Client: The target is a SWIM-type domain-containing protein from Archaea: MNKDPDRIESLVSEKRVKLHVFEPSQRKIWTVVGKGEEHWVDPSGLYCSCPAFYFGKLNGKDTCYHLDSVKLAQTENKVEKIIFSDDEFSDFLSGLLSDL

The starting binder is a nanobody, numbered sequentially: QVQLVESGGGLVQPGGSLRLSCAASGFTSSGKKIKTMGWFRQAPGQGLEAVAAIRWSGTPMYYADSVKGRFTISRDNSKNTLYLQMNSLRAEDTAVYYCAASVVHAGYRPSDFDYWGQGTLVTVSS

Here is the predicted structure of the unmutated complex.
């Protein structure tokens, strides 16, 4: 049957929710990391780059388990924060989009 | 085919030095972009331990507390090679050392890495 709550808790406990912080600008990019893939998530804008979010949005759904995992990780303080310099931002975005 | 091959392991006395190398091949031809590389180690009967990690940009992002000040991670993009300079070696550094690469923006946890080498043995013996 549906195991979404268990999957969300597993993602969070395995530290797969990443917050990338770029300094000194303090720009932030959230991702959820799977095996060989990562998804860009914007919890403030209710967005995820995954197919489930895109197709769910077309059907009136406004979340996915990646977005739910980010919200849970924030609540439980289980976010892995990774610091970058602003000089690395362009290369980071290029690498993030290479999965498309 | 994607491949990581370690070299440079061997037997060394305490206080000695070794330089490990990891040659990466097949990533570009396979359409894969490495974003993070790291060194991991496993002593006999122990779990896998992260030793050091580096971004593709060349910025080190992690060193284990047990190796800080003694080990240096680096890379040479012209040779597609990752390095680990190990100085002031101790008996507890004895392990099989693994090179690993990730094609996502990973941290330094073993589960964040998708590709692994076969390992190279380092023995530090008095």
């Amino acid at each position: 049957m549906n195991k979404d709550p268990d999957r969300i808790e597993s993602l969070v406990s395995e530290k797969r929710v990443k917050l990338h912080v770029f300094e000194p600008s303090q720009r932030k990019i959230w991702t959820v990391v799977g095996k060989g893939e990562e998804h860009w998530v914007d919890p403030s804008g209710l967005y995820c780059s995954c197919p489930a979010f895109y197709f769910g949005k077309l059907n009136g759904k406004d979340t996915c388990y990646h977005l739910d995992s980010v919200k849970l990780a924030q609540t439980e303080n289980k976010v892995e924060k990774i610091i970058f310099s602003d000089d690395e931002f362009s290369d980071f975005l290029s690498g993030l989009l290479s999965d498309l | 085919q994607v491949q990581l091959v370690e070299s440079g392991g061997g037997l060394v006395q305490p206080g000695g030095s070794l330089r490990l190398s990891c040659a990466a091949s097949g990533f570009t031809s396979s359409g894969k972009k490495i974003k993070t590389m790291g060194w991991f180690r496993q002593a006999p009967g122990q779990g896998l331990e992260a030793v050091a990690a580096i971004r593709w940009s060349g910025t080190p992002m992690y060193y284990a507390d047990s190796v800080k000040g003694r080990f240096t991670i680096s890379r040479d993009n012209s040779k597609n090679t990752l390095y680990l300079q190990m100085n002031s070696l101790r008996a507890e550094d004895t392990a099989v050392y693994y090179c690993a690469a990730s094609v996502v923006h990973a941290g330094y946890r073993p589960s964040d890495f998708d590709y692994w080498g076969q390992g190279t043995l380092v023995t530090v013996s008095s």

Consultant: All structures here are computer models, and the binding effects are predicted from them rather than measured.

Client: The first step is T59->V in the binder's CDR2, where the threonine only grazes target E88. Is it worth it?

Consultant: Not for binding; no change is expected. Valine grazes E88 too, so the threonine hydroxyl probably contributes little. The starting sequence remains the working design.

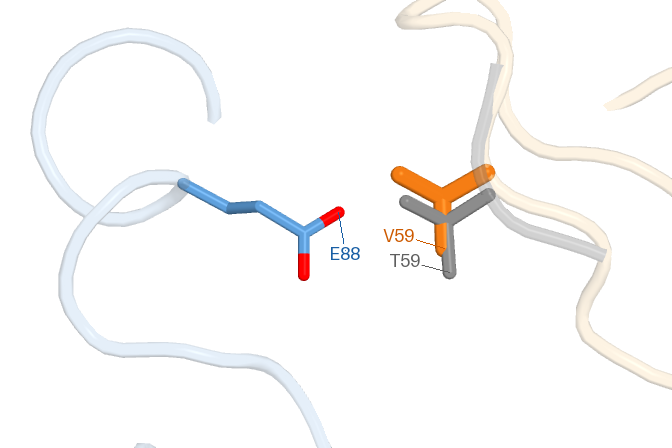
T59->V beside target E88, with the old side chain in gray, the new one in orange and target residues in blue. Dashes in these pictures mark polar contacts in a single prediction; the discussion ignores those that don't recur across predictions.

Client: In CDR3, S102 has no stable contact, V104 rests on target V33, G36, E37 and E38, and G107 brushes target K18, E80 and I82. Is the binder improved by S102->T, V104->T and G107->Y?

Consultant: It appears not; predicted binding is about the same. T102 stays uninvolved, T104 keeps V33 and E38, and Y107 settles against I82. Binder M61 gains target F84, while binder R55 loses its hydrogen bond to the backbone of target I83. Gains and losses may cancel, and the swaps are dropped.

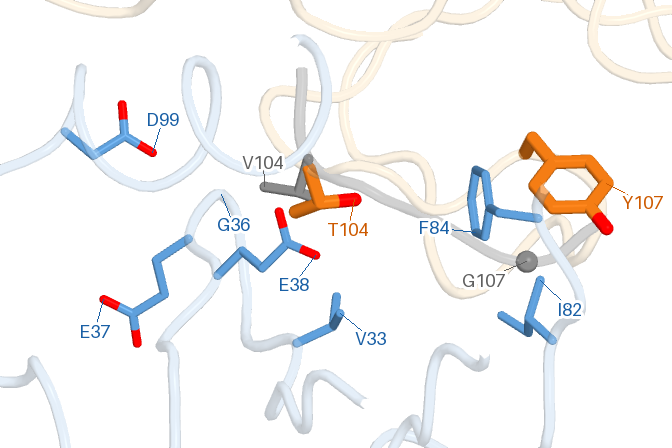
V104->T and G107->Y, with target V33, G36, E37, E38 and I82.

Client: Binder K35 touches target G95 and hydrogen-bonds to its backbone. Binder H105 lies against target E38, F92, G95 and L96, hydrogen-bonding to E38 and the F92 backbone. Explain what K35->I and H105->F do alongside V104->T.

Consultant: They are predicted to impair binding and are not kept. The variant cannot be placed reliably on the target, so its contacts are unknown and no single swap can be blamed.

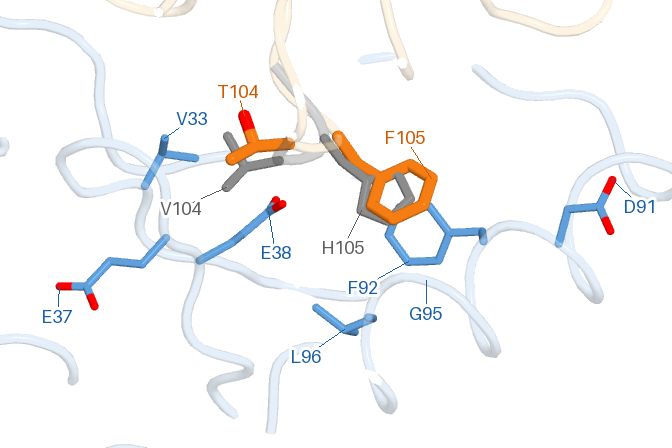
H105->F and V104->T, with target V33, E38, F92, G95 and L96.

Client: Binder S57 skims target E88, and binder R109 forms a salt bridge with target E80 while pressing against the like-charged K15. How should a variant with S57->Q, V104->Y and R109->N rank against the working design?

Consultant: Level with it in predicted binding, so nothing carries forward. Q57 meets target D91, and N109 hydrogen-bonds to E80. Y104 keeps the valine's contacts, adding target G34 and a hydrogen bond to the G36 backbone. Relief from charge repulsion may offset the lost salt bridge.

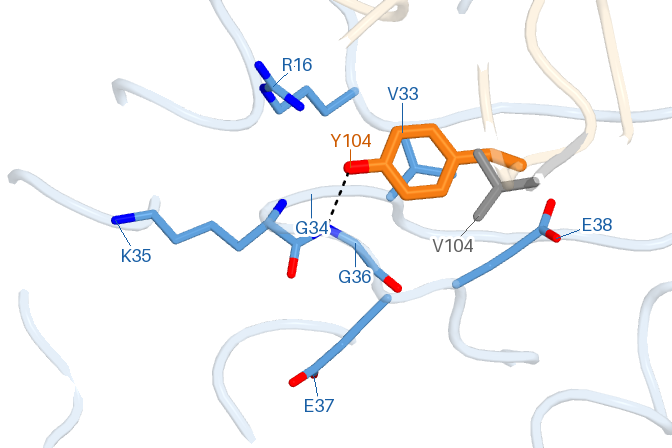
V104->Y, with target V33, G34, G36, E37 and E38.

Client: Binder R55 lies on target F84, forms a salt bridge with E88 and hydrogen-bonds to the I83 backbone. What does R55->L, together with K35->A and S57->D, do to the strength of the complex?

Consultant: It weakens it greatly in the prediction, and the set is discarded. No trustworthy binding geometry emerges. Removing positive charges and adding a negative one plausibly suits this acidic part of the target poorly.

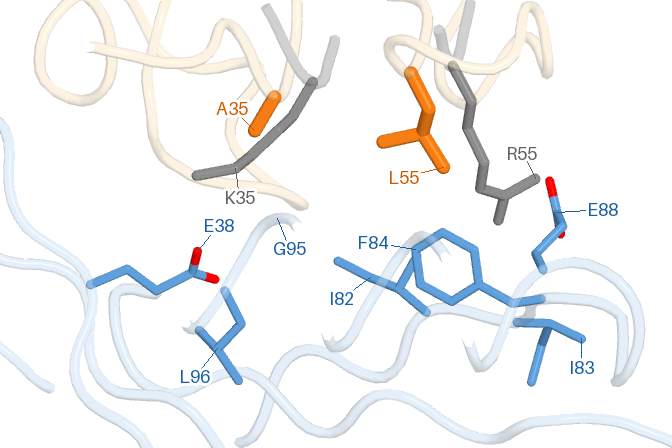
R55->L and K35->A, with target I83, F84, E88 and G95.

Client: Binder D112 makes a salt bridge with target K18 but sits near the target's acidic E80. What does D112->Y do to binding when combined with T59->V and V104->T?

Consultant: It strengthens predicted binding, and all three swaps enter the working design. Y112 lies against target R16 and K18, hydrogen-bonding to K18 and the backbones of E14 and K15. V59 now rests on target E88, and T104 on V33, E37 and E38. Binder K32 reaches target D99 and binder A106 engages target K18 and V33, though binder K35 loses its hydrogen bond.

Tyrosine is a plausible contributor, since its ring can lie along long basic side chains without repelling E80, but this step does not isolate it.

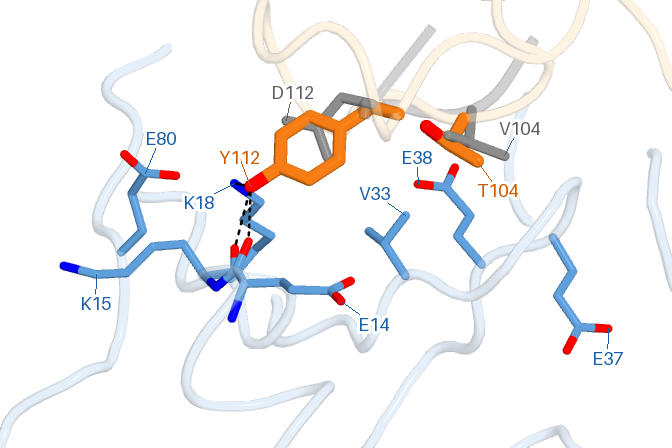
D112->Y and V104->T, with target E14, K15, K18, V33, E38 and E80.

Client: Next is R55->F alone, replacing the arginine that holds target I83, F84 and E88. Is that worth making?

Consultant: Probably not; binding is predicted to fall sharply, so R55 stays. There is no dependable model of the new contacts. Phenylalanine cannot make the salt bridge or the hydrogen bond, and in this sequence apparently nothing compensates.

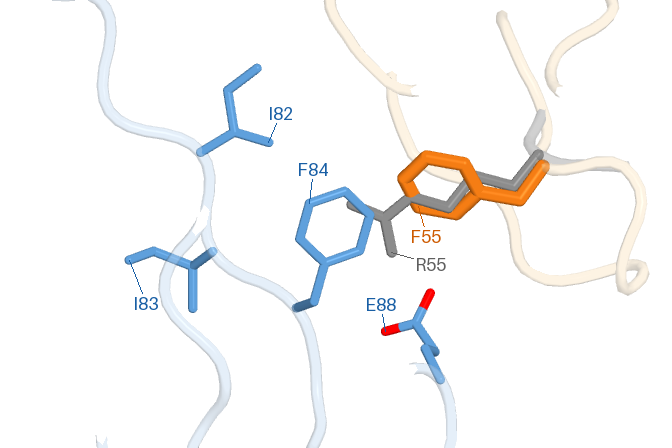
R55->F, with target I82, I83, F84 and E88.

Client: M61 in CDR2 has no lasting contact with the target. Is the binder improved by M61->L?

Consultant: It appears not; computed binding hardly moves. Leucine makes no lasting contact either, which probably explains it. The methionine stays.

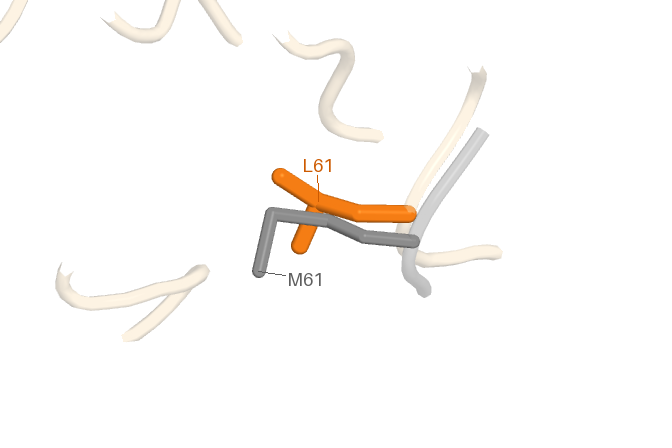
M61->L, with no target residue near enough to be drawn.

Client: Binder V59 touches target E88, H105 bonds to target E38, and Y112 bonds to target E14, K15 and K18. Explain what V59->T, H105->P and Y112->D do to binding.

Consultant: They severely impair predicted binding and are set aside. The variant's placement is too uncertain to give contacts. Proline lacks a backbone NH and restricts loop shape, so it may disrupt the pairing with E38, while losing the tyrosine could add to the damage.

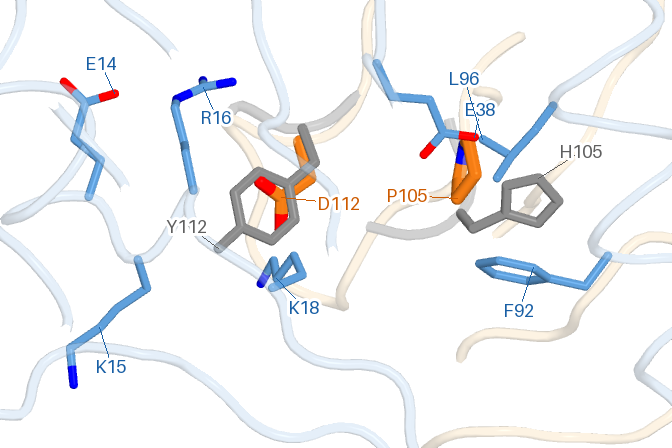
H105->P and Y112->D laid onto the earlier design's pose, with target E14, K15, R16, K18, E38 and F92.

Client: How should H105->F alone rank against the working design? The histidine bonds to target E38 through both backbone and side chain, and touches F92, G95 and L96.

Consultant: Above it in predicted binding, so F105 is carried forward. It keeps the backbone hydrogen bond to E38 and sits on F92 and G95, while binder W56 also reaches G95. A nonpolar ring may suit this face of the target helix well enough to repay the lost side-chain bond. The earlier loss with K35->I and V104->T evidently does not rule out phenylalanine here.

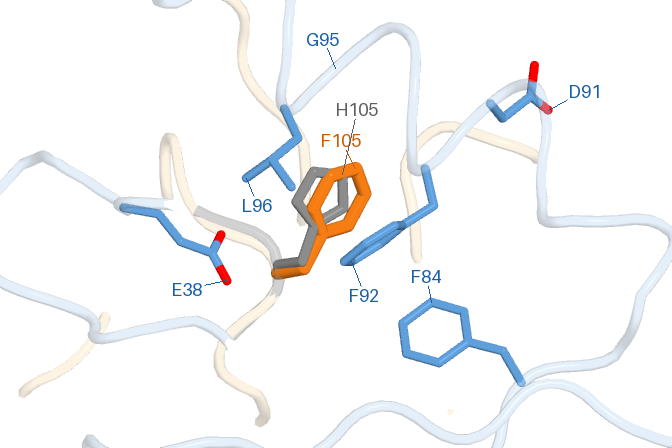
H105->F, with target E38, F92, G95 and L96.

Client: Binder T36 in CDR1 has no regular contact, R55 still holds target I83, F84 and E88, and F105 sits as just described. What do T36->Y, R55->F and F105->H do to the strength of the complex?

Consultant: They are predicted to strengthen it, and all three join the working design. F55 nestles against target F84, D91 and F92, while Y36 only brushes I82 and F84. H105 regains its earlier contacts and bonds to the F92 backbone. Binder S57 bonds to target E88, M61 meets target F84 and T104 meets target G36, though W56 leaves G95.

This sequence differs from the poorly scoring R55->F variant only by T36->Y, so the tyrosine is what makes F55 acceptable. Its faint target contacts do not explain that; it may brace the phenylalanine or the surrounding loops.

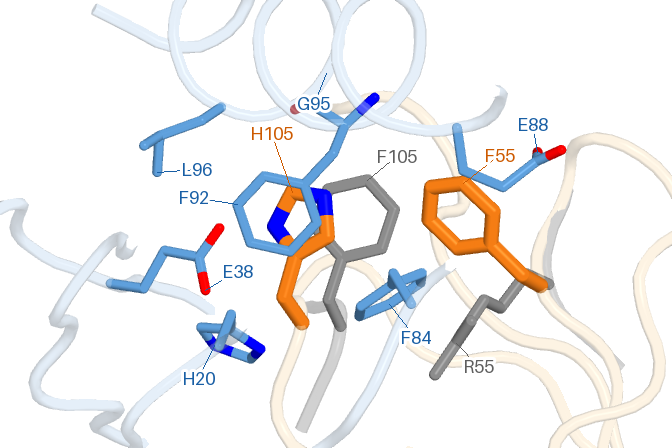
F105->H and R55->F, with target E38, F84, E88, F92, G95 and L96.

Client: Binder F55 now covers target F84, D91 and F92, Y112 lies along target R16 and K18, and S102 has no contact of note. What do F55->R, S102->T and Y112->D do to binding?

Consultant: They weaken predicted binding substantially and are not adopted. R55 and D112 recover their salt bridges to target E88 and K18, and T102 stays uninvolved. Binder K32, W56 and S57 lose interactions with target D99, D91 and E88, respectively. The charge pairs seem a poor exchange for the aromatic packing.

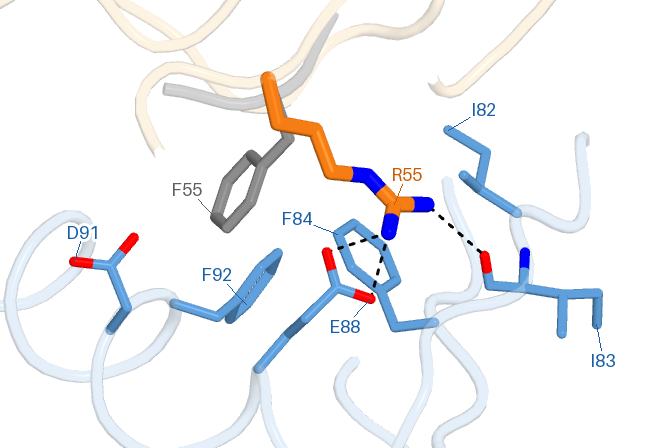
F55->R, with target I83, F84, E88, D91 and F92.

Client: What about Y112->H, where the tyrosine also bonds to target K18 and the E14 and K15 backbones? Is it worthwhile?

Consultant: Not for binding; little change is expected, and Y112 stays. Histidine still touches target R16 and bonds to K18 and the E14 backbone, though not to K15. This suggests that another ring able to hydrogen-bond can do much the same job.

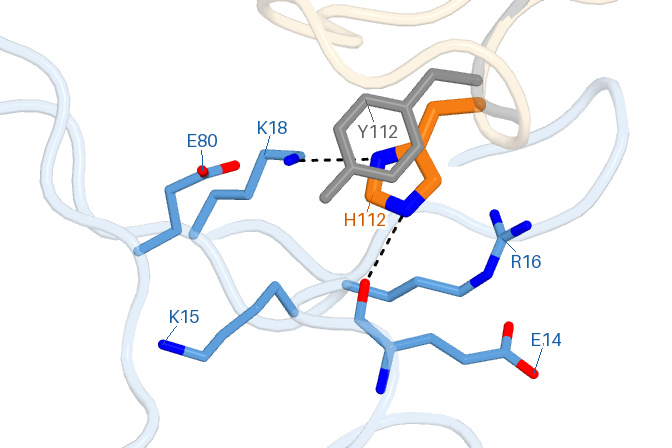
Y112->H, with target E14, K15, R16, K18 and E80.

Client: Binder V103 rests on target G36. Is the binder improved by V103->T together with F55->R and Y112->D, which replace the rings on target F84 and R16?

Consultant: It appears not; modelled binding is far worse, and the working design stands. R55 returns to target I83, F84 and E88, but T103 only skims G36, E38 and D99, and D112 hardly reaches R16. Both steps that remove these rings together suffer large losses, which points to that shared pair without separating their effects.

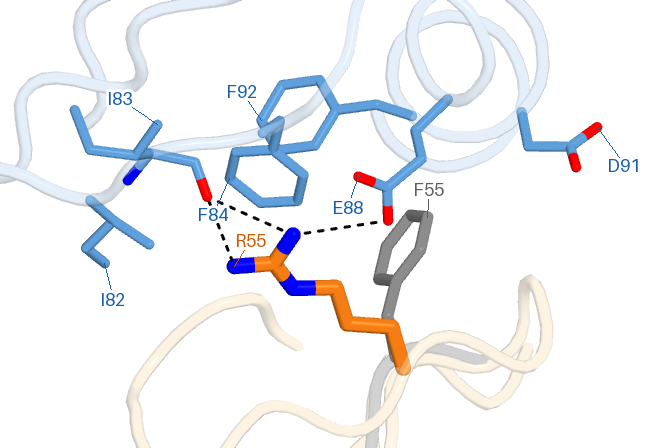
F55->R, with target I82, I83, F84, E88, D91 and F92.

Client: Binder G107 makes only glancing contact with target I82. Explain what G107->P does to binding.

Consultant: It leaves predicted binding essentially unchanged, so the glycine is retained. Proline sits against I82, and binder Y108 gains target E80 and I82. However, binder H105 and A106 lose hydrogen bonds to target F92 and K18, respectively. A stiffer loop may trade bonding for packing.

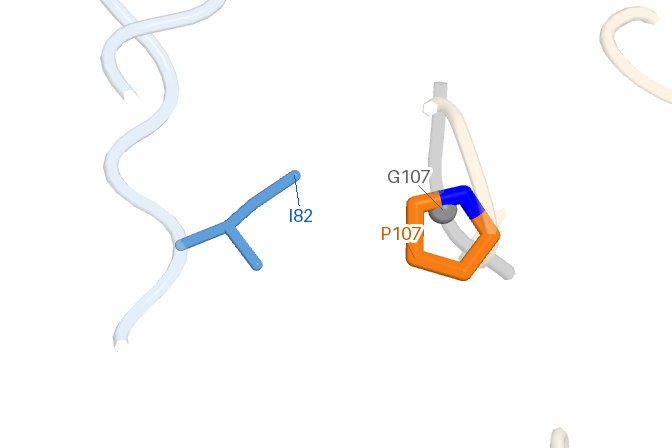
G107->P beside target I82.

Client: Binder S57 bonds to target E88 and touches D91, M61 lies on target F84, and A106 touches target V33 while its backbone bonds to K18. How should S57->N, M61->Y and A106->D rank against the working design?

Consultant: Far below it in predicted binding, with no reliable picture of the complex. A charge against the nonpolar V33 could be costly, as could extra bulk at 57 or 61, but the effects cannot be separated. None is kept.

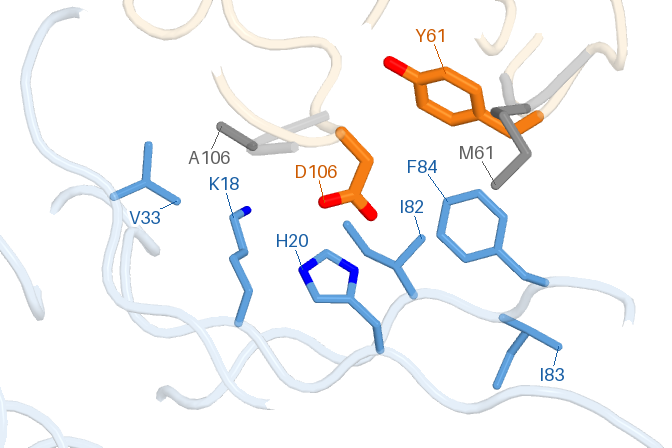
A106->D and M61->Y laid onto the earlier design's pose, with target K18, V33, I82 and F84.

Client: Which design comes out best overall?

Consultant: The one carrying T36->Y, R55->F, T59->V, V104->T and D112->Y. It is predicted to bind far better than the start, and its interface is modelled with confidence. Its sequence is: QVQLVESGGGLVQPGGSLRLSCAASGFTSSGKKIKYMGWFRQAPGQGLEAVAAIFWSGVPMYYADSVKGRFTISRDNSKNTLYLQMNSLRAEDTAVYYCAASVTHAGYRPSYFDYWGQGTLVTVSS

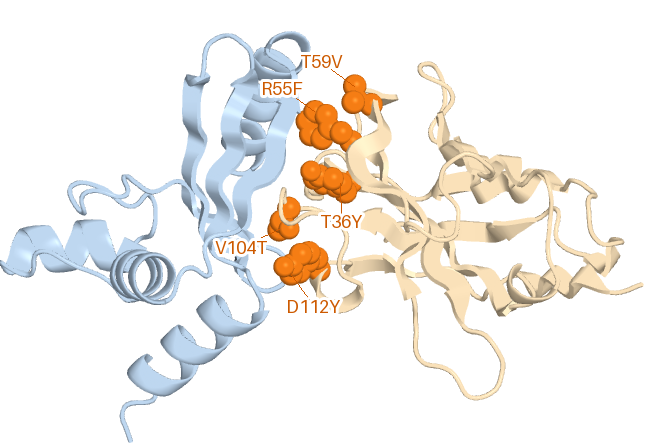
The whole final complex, with the target in pale blue, the binder in pale orange and the side chains that differ from the start as orange spheres.

Client: So what does this target want from a binder?

Consultant: The predictions favor rings at binder positions 55, 105 and 112. Phenylalanine at 55 suits target F84 and F92, provided tyrosine is at 36; with threonine there, arginine does much better. Position 105 takes histidine or phenylalanine against target F92 and G95, with its backbone bonded to E38. Position 112 favors tyrosine or histidine, lying on target R16 and hydrogen-bonding nearby.

Around these, binder K32 and K35 meet target D99, and the small S57 and A106 fit against target E88 and V33, while positions 59, 104 and 107 appear tolerant. The predictions argue against F55 without Y36, and against removing the rings at 55 and 112 together. Proline at 105 and aspartate at 57 or 106 also look best avoided, though that evidence comes only from combined swaps.